# Minibinder substitutions against a bacterial CARDB domain-containing protein

Target sequence: MASGILGQSAPSASSNTTVYTVPSSILAVVNVMVINRSGSNPVNVRIALSGSSSPSTTEWIEYDVTVPPKGVVERTGMALQAGKRVVVYMSTGDTSVTVTGLEQSA

Starting minibinder: MSPREQMEAAKEEMMQMFEDDGNYNAYFLDENGNMIRMGGGEDATPAQKKQRARELLEHRVERTLEQFEALRAAQ

All structures and effects on binding described here are computed, not measured, and reflect how a structure prediction model judges the interface.

## Step 1: R60M

R60M raises predicted affinity and becomes the parent. Arg60, on the binder's second helix, lies against target Asn31, Glu74 and Thr76 and forms a salt bridge with Glu74. Methionine gives up the bridge, keeps Asn31 and Thr76, and reaches target Thr100. A flexible, uncharged side chain probably suits this patch because it covers the surface without burying a charge.

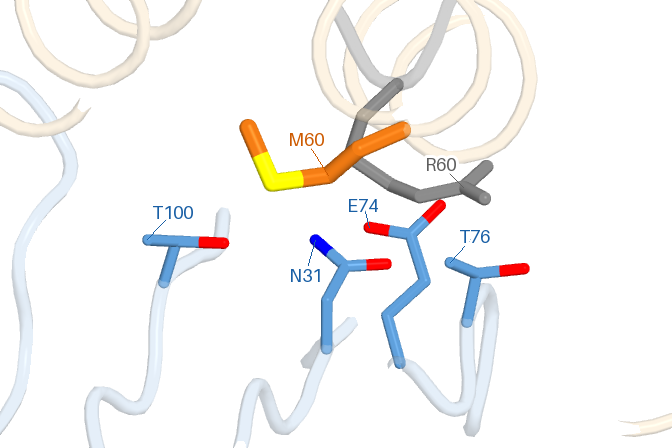
R60M, with the old side chain in gray, the new one in orange, and target Asn31, Glu74, Thr76 and Thr100 in blue. Dashes in these pictures mark polar contacts in a single prediction; the discussion ignores those that don't recur across predictions.

## Step 2: Q6F/T64I

With Q6F/T64I, predicted affinity is about the same, and the parent stays. Binder position 6, in the first helix, trades target Leu102 for Ser3. Binder Ile64 adds packing against target Val30 and Gly101 but cannot make threonine's hydrogen bond to Asn31. The gains and losses may cancel.

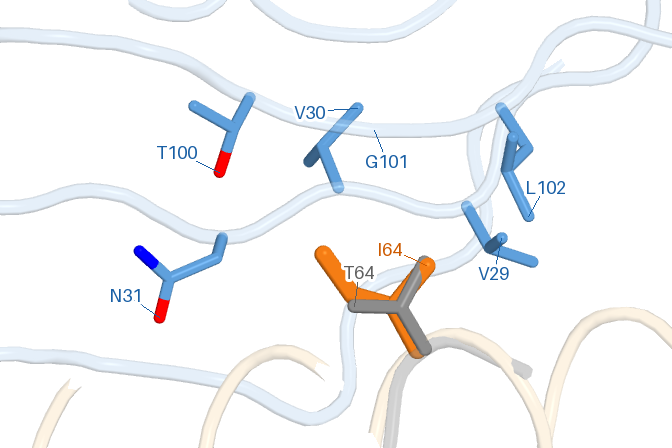
T64I among target Val29, Val30, Asn31, Thr100, Gly101 and Leu102.

## Step 3: A10P/Q75S

Predicted affinity falls with A10P/Q75S, so neither is kept. Binder Pro10 adds a contact with target Ile5, but proline lacks a backbone NH and may strain the first helix. At the binder's C-terminus, Ser75 loses glutamine's hydrogen bond to target Gln104. Either change could be responsible.

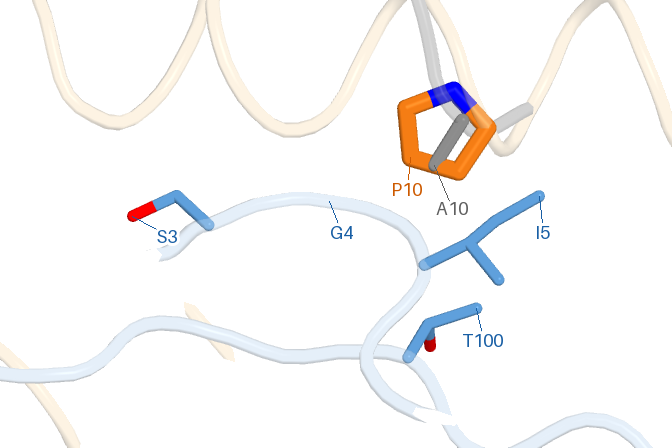
A10P beside target Ser3, Gly4, Ile5 and Thr100.

## Step 4: L57E/R63K

L57E/R63K lowers predicted affinity and is dropped. On the second helix, binder Lys63 touches target Thr76 just as arginine does. Binder Glu57, however, replaces leucine's hydrophobic contact with target Met33 and brings a negative charge near target Glu74, which makes it the likelier cause.

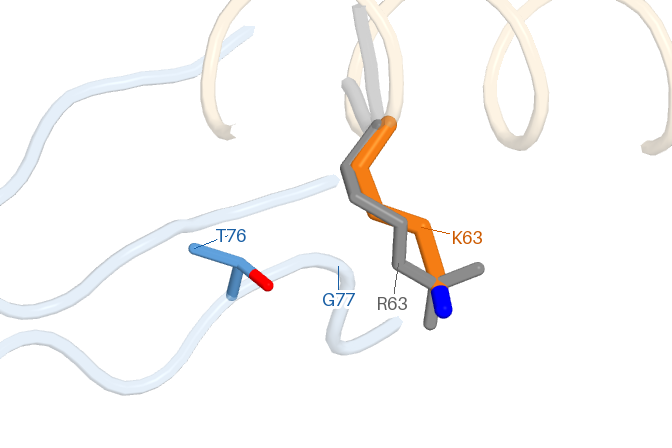
R63K next to target Thr76 and Gly77.

## Step 5: Q6L/E31D/R63H/L71M

Predicted affinity increases with Q6L/E31D/R63H/L71M, and all four pass into the new parent. Binder Leu6 keeps target Leu102, adds Ala2 and Ser3, and makes a backbone hydrogen bond to Gly4. Binder His63 hydrogen-bonds to target Thr76 and also covers Gly77. Near the end of the second helix, Met71 retains target Leu27 and Val29 while exchanging Ala79 for Ala28 and Gln104. Binder loop position 31 has no lasting contact before or after. Broader packing plausibly helps, but no single substitution can be credited.

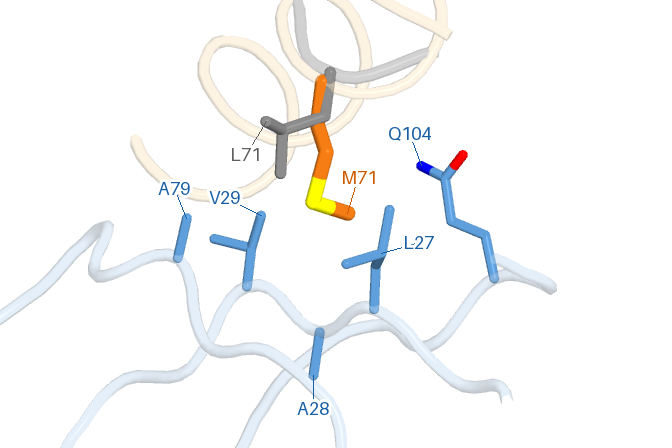
L71M with target Leu27, Ala28, Val29, Ala79 and Gln104.

## Step 6: M17Q

M17Q decreases predicted affinity, and methionine stays. In the binder's first helix, Met17 rests on target Ile35, whereas glutamine only grazes Ile35 and Gln8. The salt bridge from binder Asp21 to target Lys70 also disappears. A polar amide seems a poor partner for the hydrophobic isoleucine.

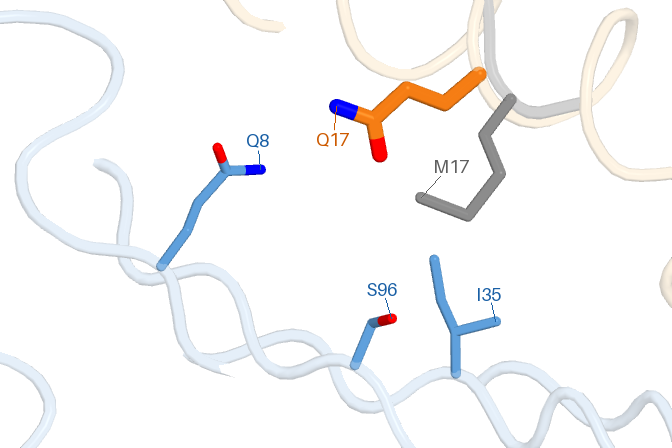
M17Q near target Gln8, Ile35 and Ser96.

## Step 7: E13R/Y24F/H59Y/Q75V

Predicted affinity is lower for E13R/Y24F/H59Y/Q75V, which is not carried forward. Binder Arg13 preserves glutamate's contacts with target Ser3 and Ile5, and Tyr59 is as marginal a contact as histidine. The visible losses are in the binder's loop and tail. Phe24 no longer reaches target Arg37, and Val75 cannot make glutamine's hydrogen bonds to target Gln104 and the Ser105 backbone. These losses may contribute, though neither is isolated.

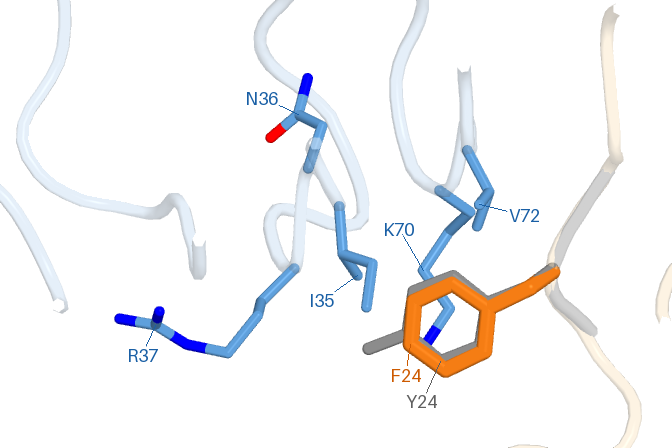
Y24F among target Ile35, Asn36, Arg37, Lys70 and Val72.

## Step 8: D31E/D43N/E58Q/M60R

D31E/D43N/E58Q/M60R makes predicted affinity fall sharply, and the parent is retained. Binder positions 31, 43 and 58 have no stable target contact in either form. Binder Arg60 regains the salt bridge to target Glu74 but loses Asn31 and Thr100. The direction agrees with step 1, suggesting that the bridge does not repay the lost packing, although the other substitutions may add to the drop.

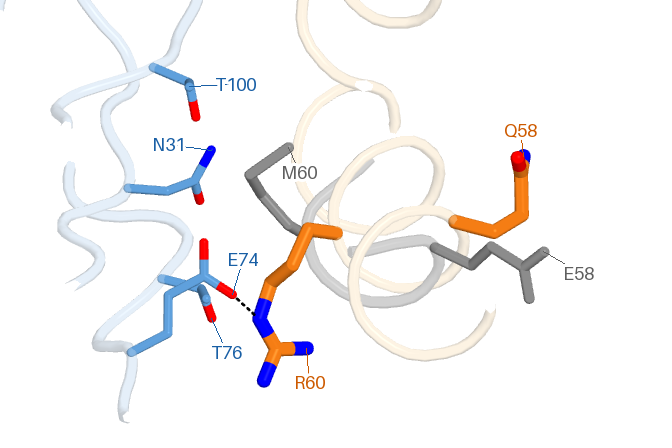
M60R and E58Q, shown with target Asn31, Glu74, Thr76 and Thr100.

## Step 9: M17Q/H63R

With M17Q/H63R, predicted affinity decreases, and the pair is discarded. Binder Gln17 is out of contact with target Ile35. Binder Arg63 still lies against target Thr76 and Gly77 but lacks histidine's hydrogen bond. Since M17Q is unfavorable alone, this step says little about position 63.

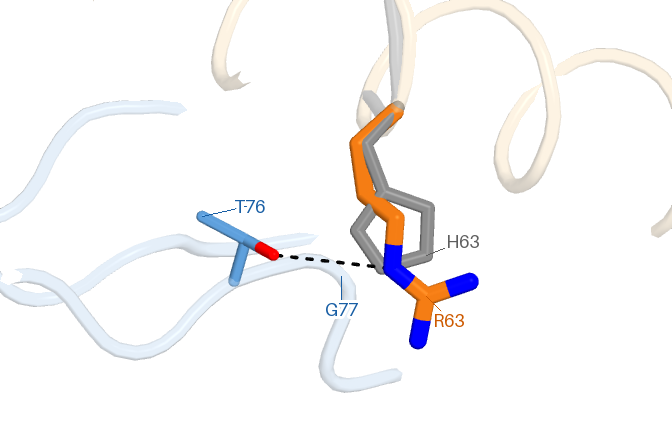
H63R beside target Thr76 and Gly77.

## Step 10: M1G/P3M/A9N/M60E

Predicted affinity is much lower with M1G/P3M/A9N/M60E, so none is adopted. At the binder's N-terminal end, Gly1 and Asn9 lose contacts with target Met1 and Ser3, respectively, while Met3 keeps proline's contact with target Leu102. Binder Glu60 hydrogen-bonds to target Thr100 but sits close to target Glu74. Repulsion between the two carboxylates is a likely contributor.

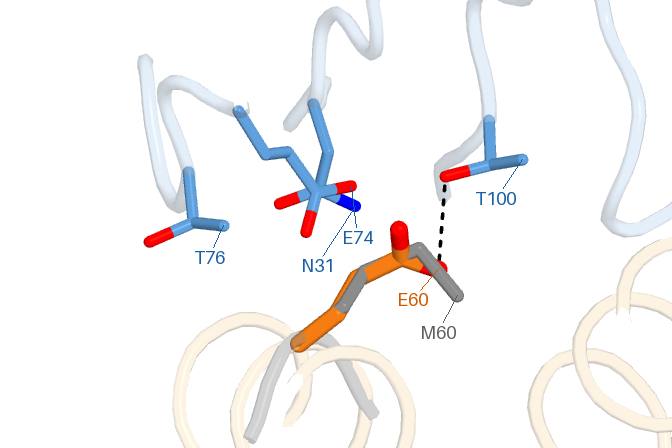
M60E with target Asn31, Glu74, Thr76 and Thr100.

## Step 11: A10Q/H59R

Predicted affinity rises with A10Q/H59R, which becomes the parent. Binder Ala10 touches only target Gly4. The longer glutamine hydrogen-bonds to the backbone of target Gly4 and Gly101 and packs against Ile5 and Thr100. On the second helix, Arg59 turns a glancing contact into a hydrogen bond with target Thr76. The binder's first strand also gains a backbone hydrogen bond, from Tyr27 to target Glu74. Both side chains reach new polar partners, but their contributions are not separated.

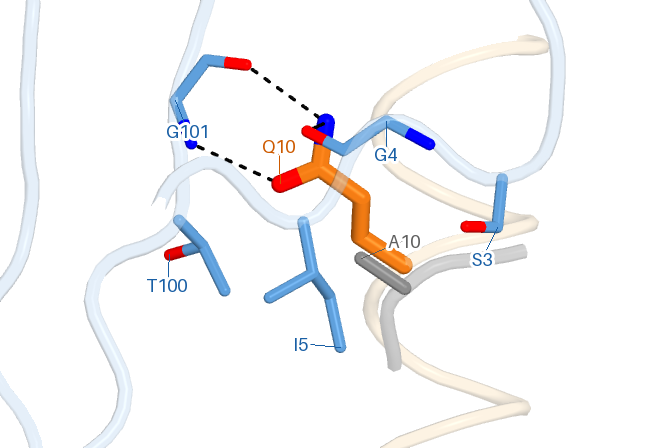
A10Q among target Ser3, Gly4, Ile5, Thr100 and Gly101.

## Step 12: F28L/R72N

F28L/R72N gives lower predicted affinity and is set aside. Binder Asn72 hydrogen-bonds to target Gln104, where arginine simply packs. In the binder's first strand, Phe28 only brushes target Glu74, and leucine makes no lasting contact. Its neighbors Tyr27 and Leu29 both lose target Val73, and Tyr27 loses its backbone bond to Glu74. Phenylalanine may therefore help hold the strand in place.

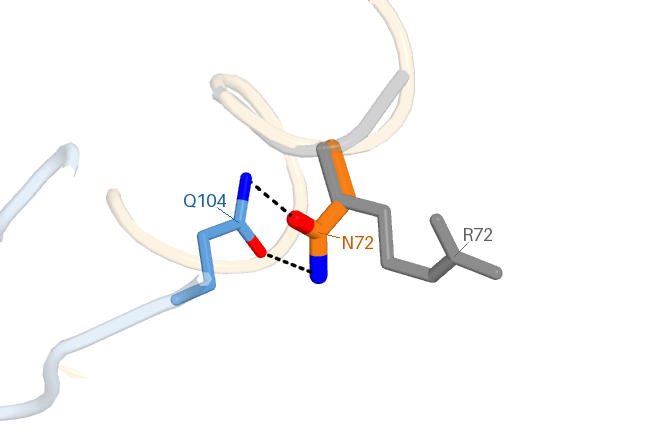
R72N next to target Gln104.

## Step 13: Q10M/N23D/M71L/Q75S

Predicted affinity is essentially unchanged by Q10M/N23D/M71L/Q75S, and the parent stands. Binder Met10 keeps target Gly4 and Thr100 without glutamine's hydrogen bonds, and binder Asp23 touches target Lys70 as asparagine does. Binder Leu71 trades target Leu27 and Ala28 for Ala79, while Ser75 also lets go of Leu27. These positions appear tolerant, unless opposing effects cancel.

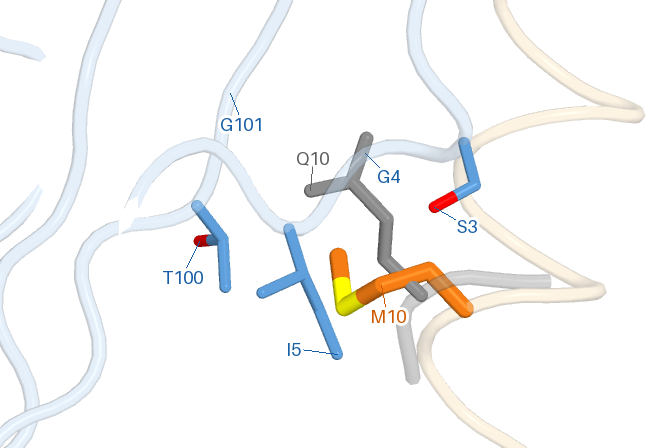
Q10M with target Ser3, Gly4, Ile5, Thr100 and Gly101.

## Step 14: D31Y/R72I

D31Y/R72I decreases predicted affinity and is not kept. In this parent, binder Asp31 forms a salt bridge with target Arg75, which uncharged tyrosine cannot replace. Binder Ile72 still lies against target Gln104, while binder Arg59 loses its hydrogen bond to target Thr76. The missing polar contacts offer an explanation, though both substitutions tried at position 72 accompany a decrease, so arginine there may matter too.

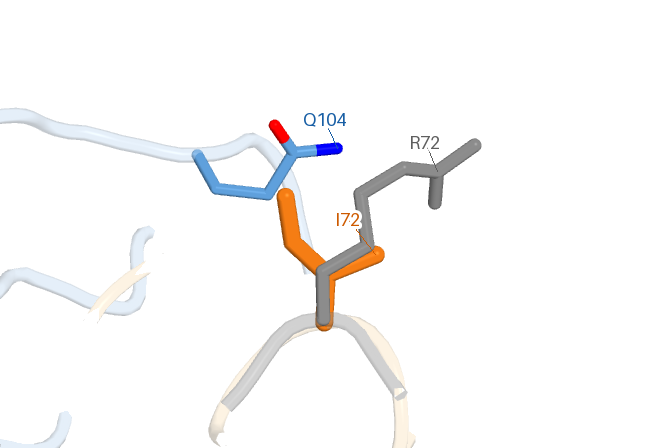
R72I beside target Gln104.

## Step 15: Q10A/Q51E/A53I/H63R

Q10A/Q51E/A53I/H63R leaves predicted affinity about level, so the parent stays. Binder Ala10 retreats to target Gly4 alone, and Arg63 keeps the hydrogen bond to target Thr76 but loses Gly77. Positions 51 and 53, on the second helix, make no lasting target contact either way. Together with step 13, this suggests that Gln10's hydrogen bonds are dispensable and that Arg59 may matter more in step 11.

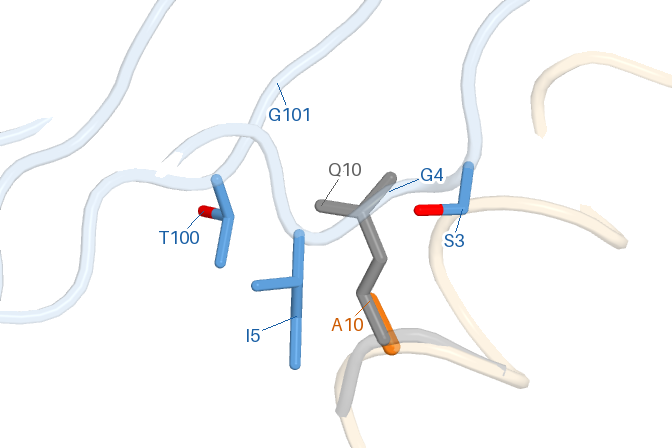
Q10A near target Ser3, Gly4, Ile5, Thr100 and Gly101.

## Step 16: E13H

Predicted affinity falls with E13H, and glutamate is retained. On the binder's first helix, histidine still packs against target Ile5 but loses the hydrogen bond to Ser3. Farther away, the bond from binder Arg59 to target Thr76 also goes. The rigid ring may be less able than a long, flexible side chain to reach the serine.

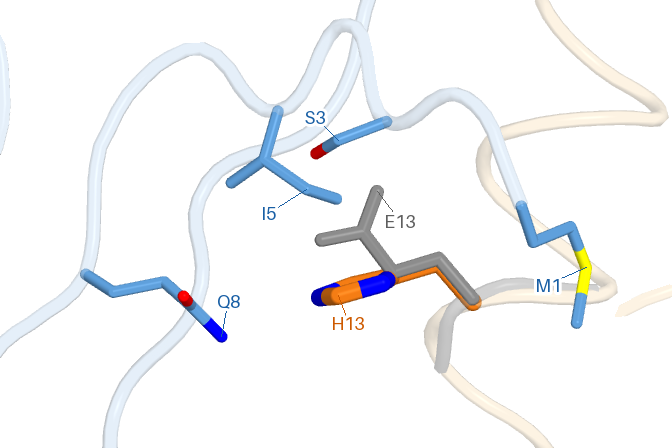
E13H with target Met1, Ser3, Ile5 and Gln8.

## Step 17: N23F/L56V

With N23F/L56V, predicted affinity falls steeply, and the pair is rejected. Binder Asn23, in the loop before the first strand, touches target Lys70, whereas phenylalanine makes no stable contact. Binder Val56 keeps leucine's contact with target Glu74. Elsewhere, binder Met17, Asp21 and Tyr27 lose target Ile35, Lys70 and Val73, respectively. The loop may be displaced, or valine may weaken the second helix, but the contacts do not settle which.

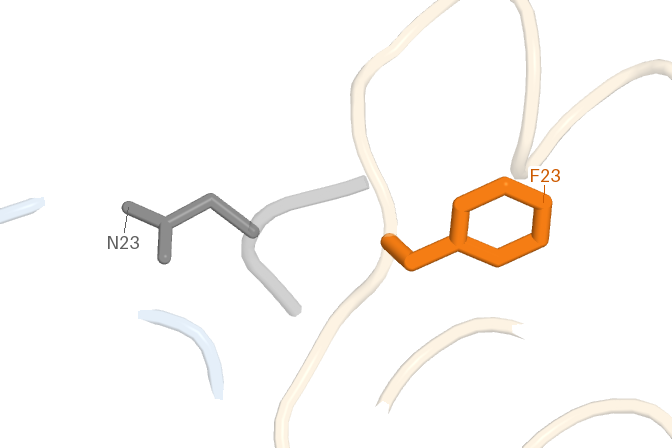
N23F, with the old binder laid onto the new pose and no target residue near enough to draw.

## Final design

The best design is the parent from step 11, which carries Q6L/A10Q/E31D/H59R/R60M/R63H/L71M. Its predicted affinity is much higher than that of the starting minibinder, and its interface is modelled with confidence.

Final minibinder: MSPRELMEAQKEEMMQMFEDDGNYNAYFLDDNGNMIRMGGGEDATPAQKKQRARELLERMVEHTLEQFEAMRAAQ

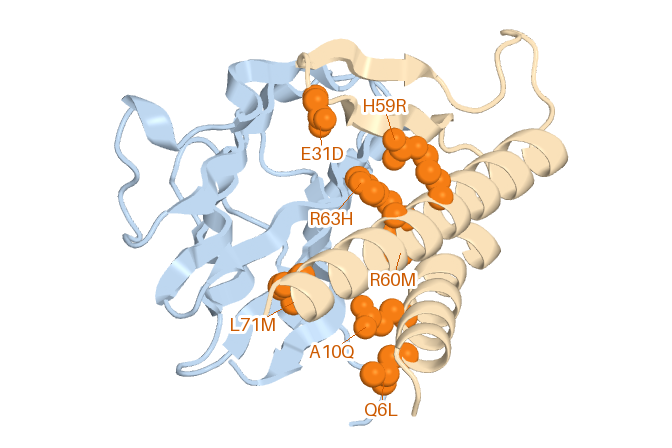
The final complex, with the target in pale blue, the binder in pale orange and side chains that differ from the start as orange spheres.

## What the predictions favor

The modelled interface joins a paired strand to two packed helices. Binder Asn25, Tyr27 and Leu29 make backbone hydrogen bonds along target Lys70, Val72 and Glu74. Binder Met14, Met17 and Phe18 cover the hydrophobic patch at target Met33 and Ile35, while Leu6, Met7, Thr64, Phe68 and Met71 pack around target Leu102 and Val29.

The clearest preferences, each from a single substitution, are methionine over arginine at binder position 60, methionine over glutamine at 17, and glutamate over histidine at 13. The first two point to flexible, nonpolar side chains, and the third to a hydrogen-bond partner for target Ser3. Combined substitutions give weaker support for hydrogen-bonding side chains at binder positions 59 and 63 facing target Thr76, and for Asp31 opposite target Arg75. Keeping binder Asp21, Asn23 and Tyr24 around target Lys70, and Phe28 in the strand, also appears favorable.

Binder positions 10 and 71 seem to allow some variety. The predictions argue against acidic residues at 57 or 60 near target Glu74 and, less firmly, against proline at 10 or the combination of a bulky aromatic at 23 with valine at 56.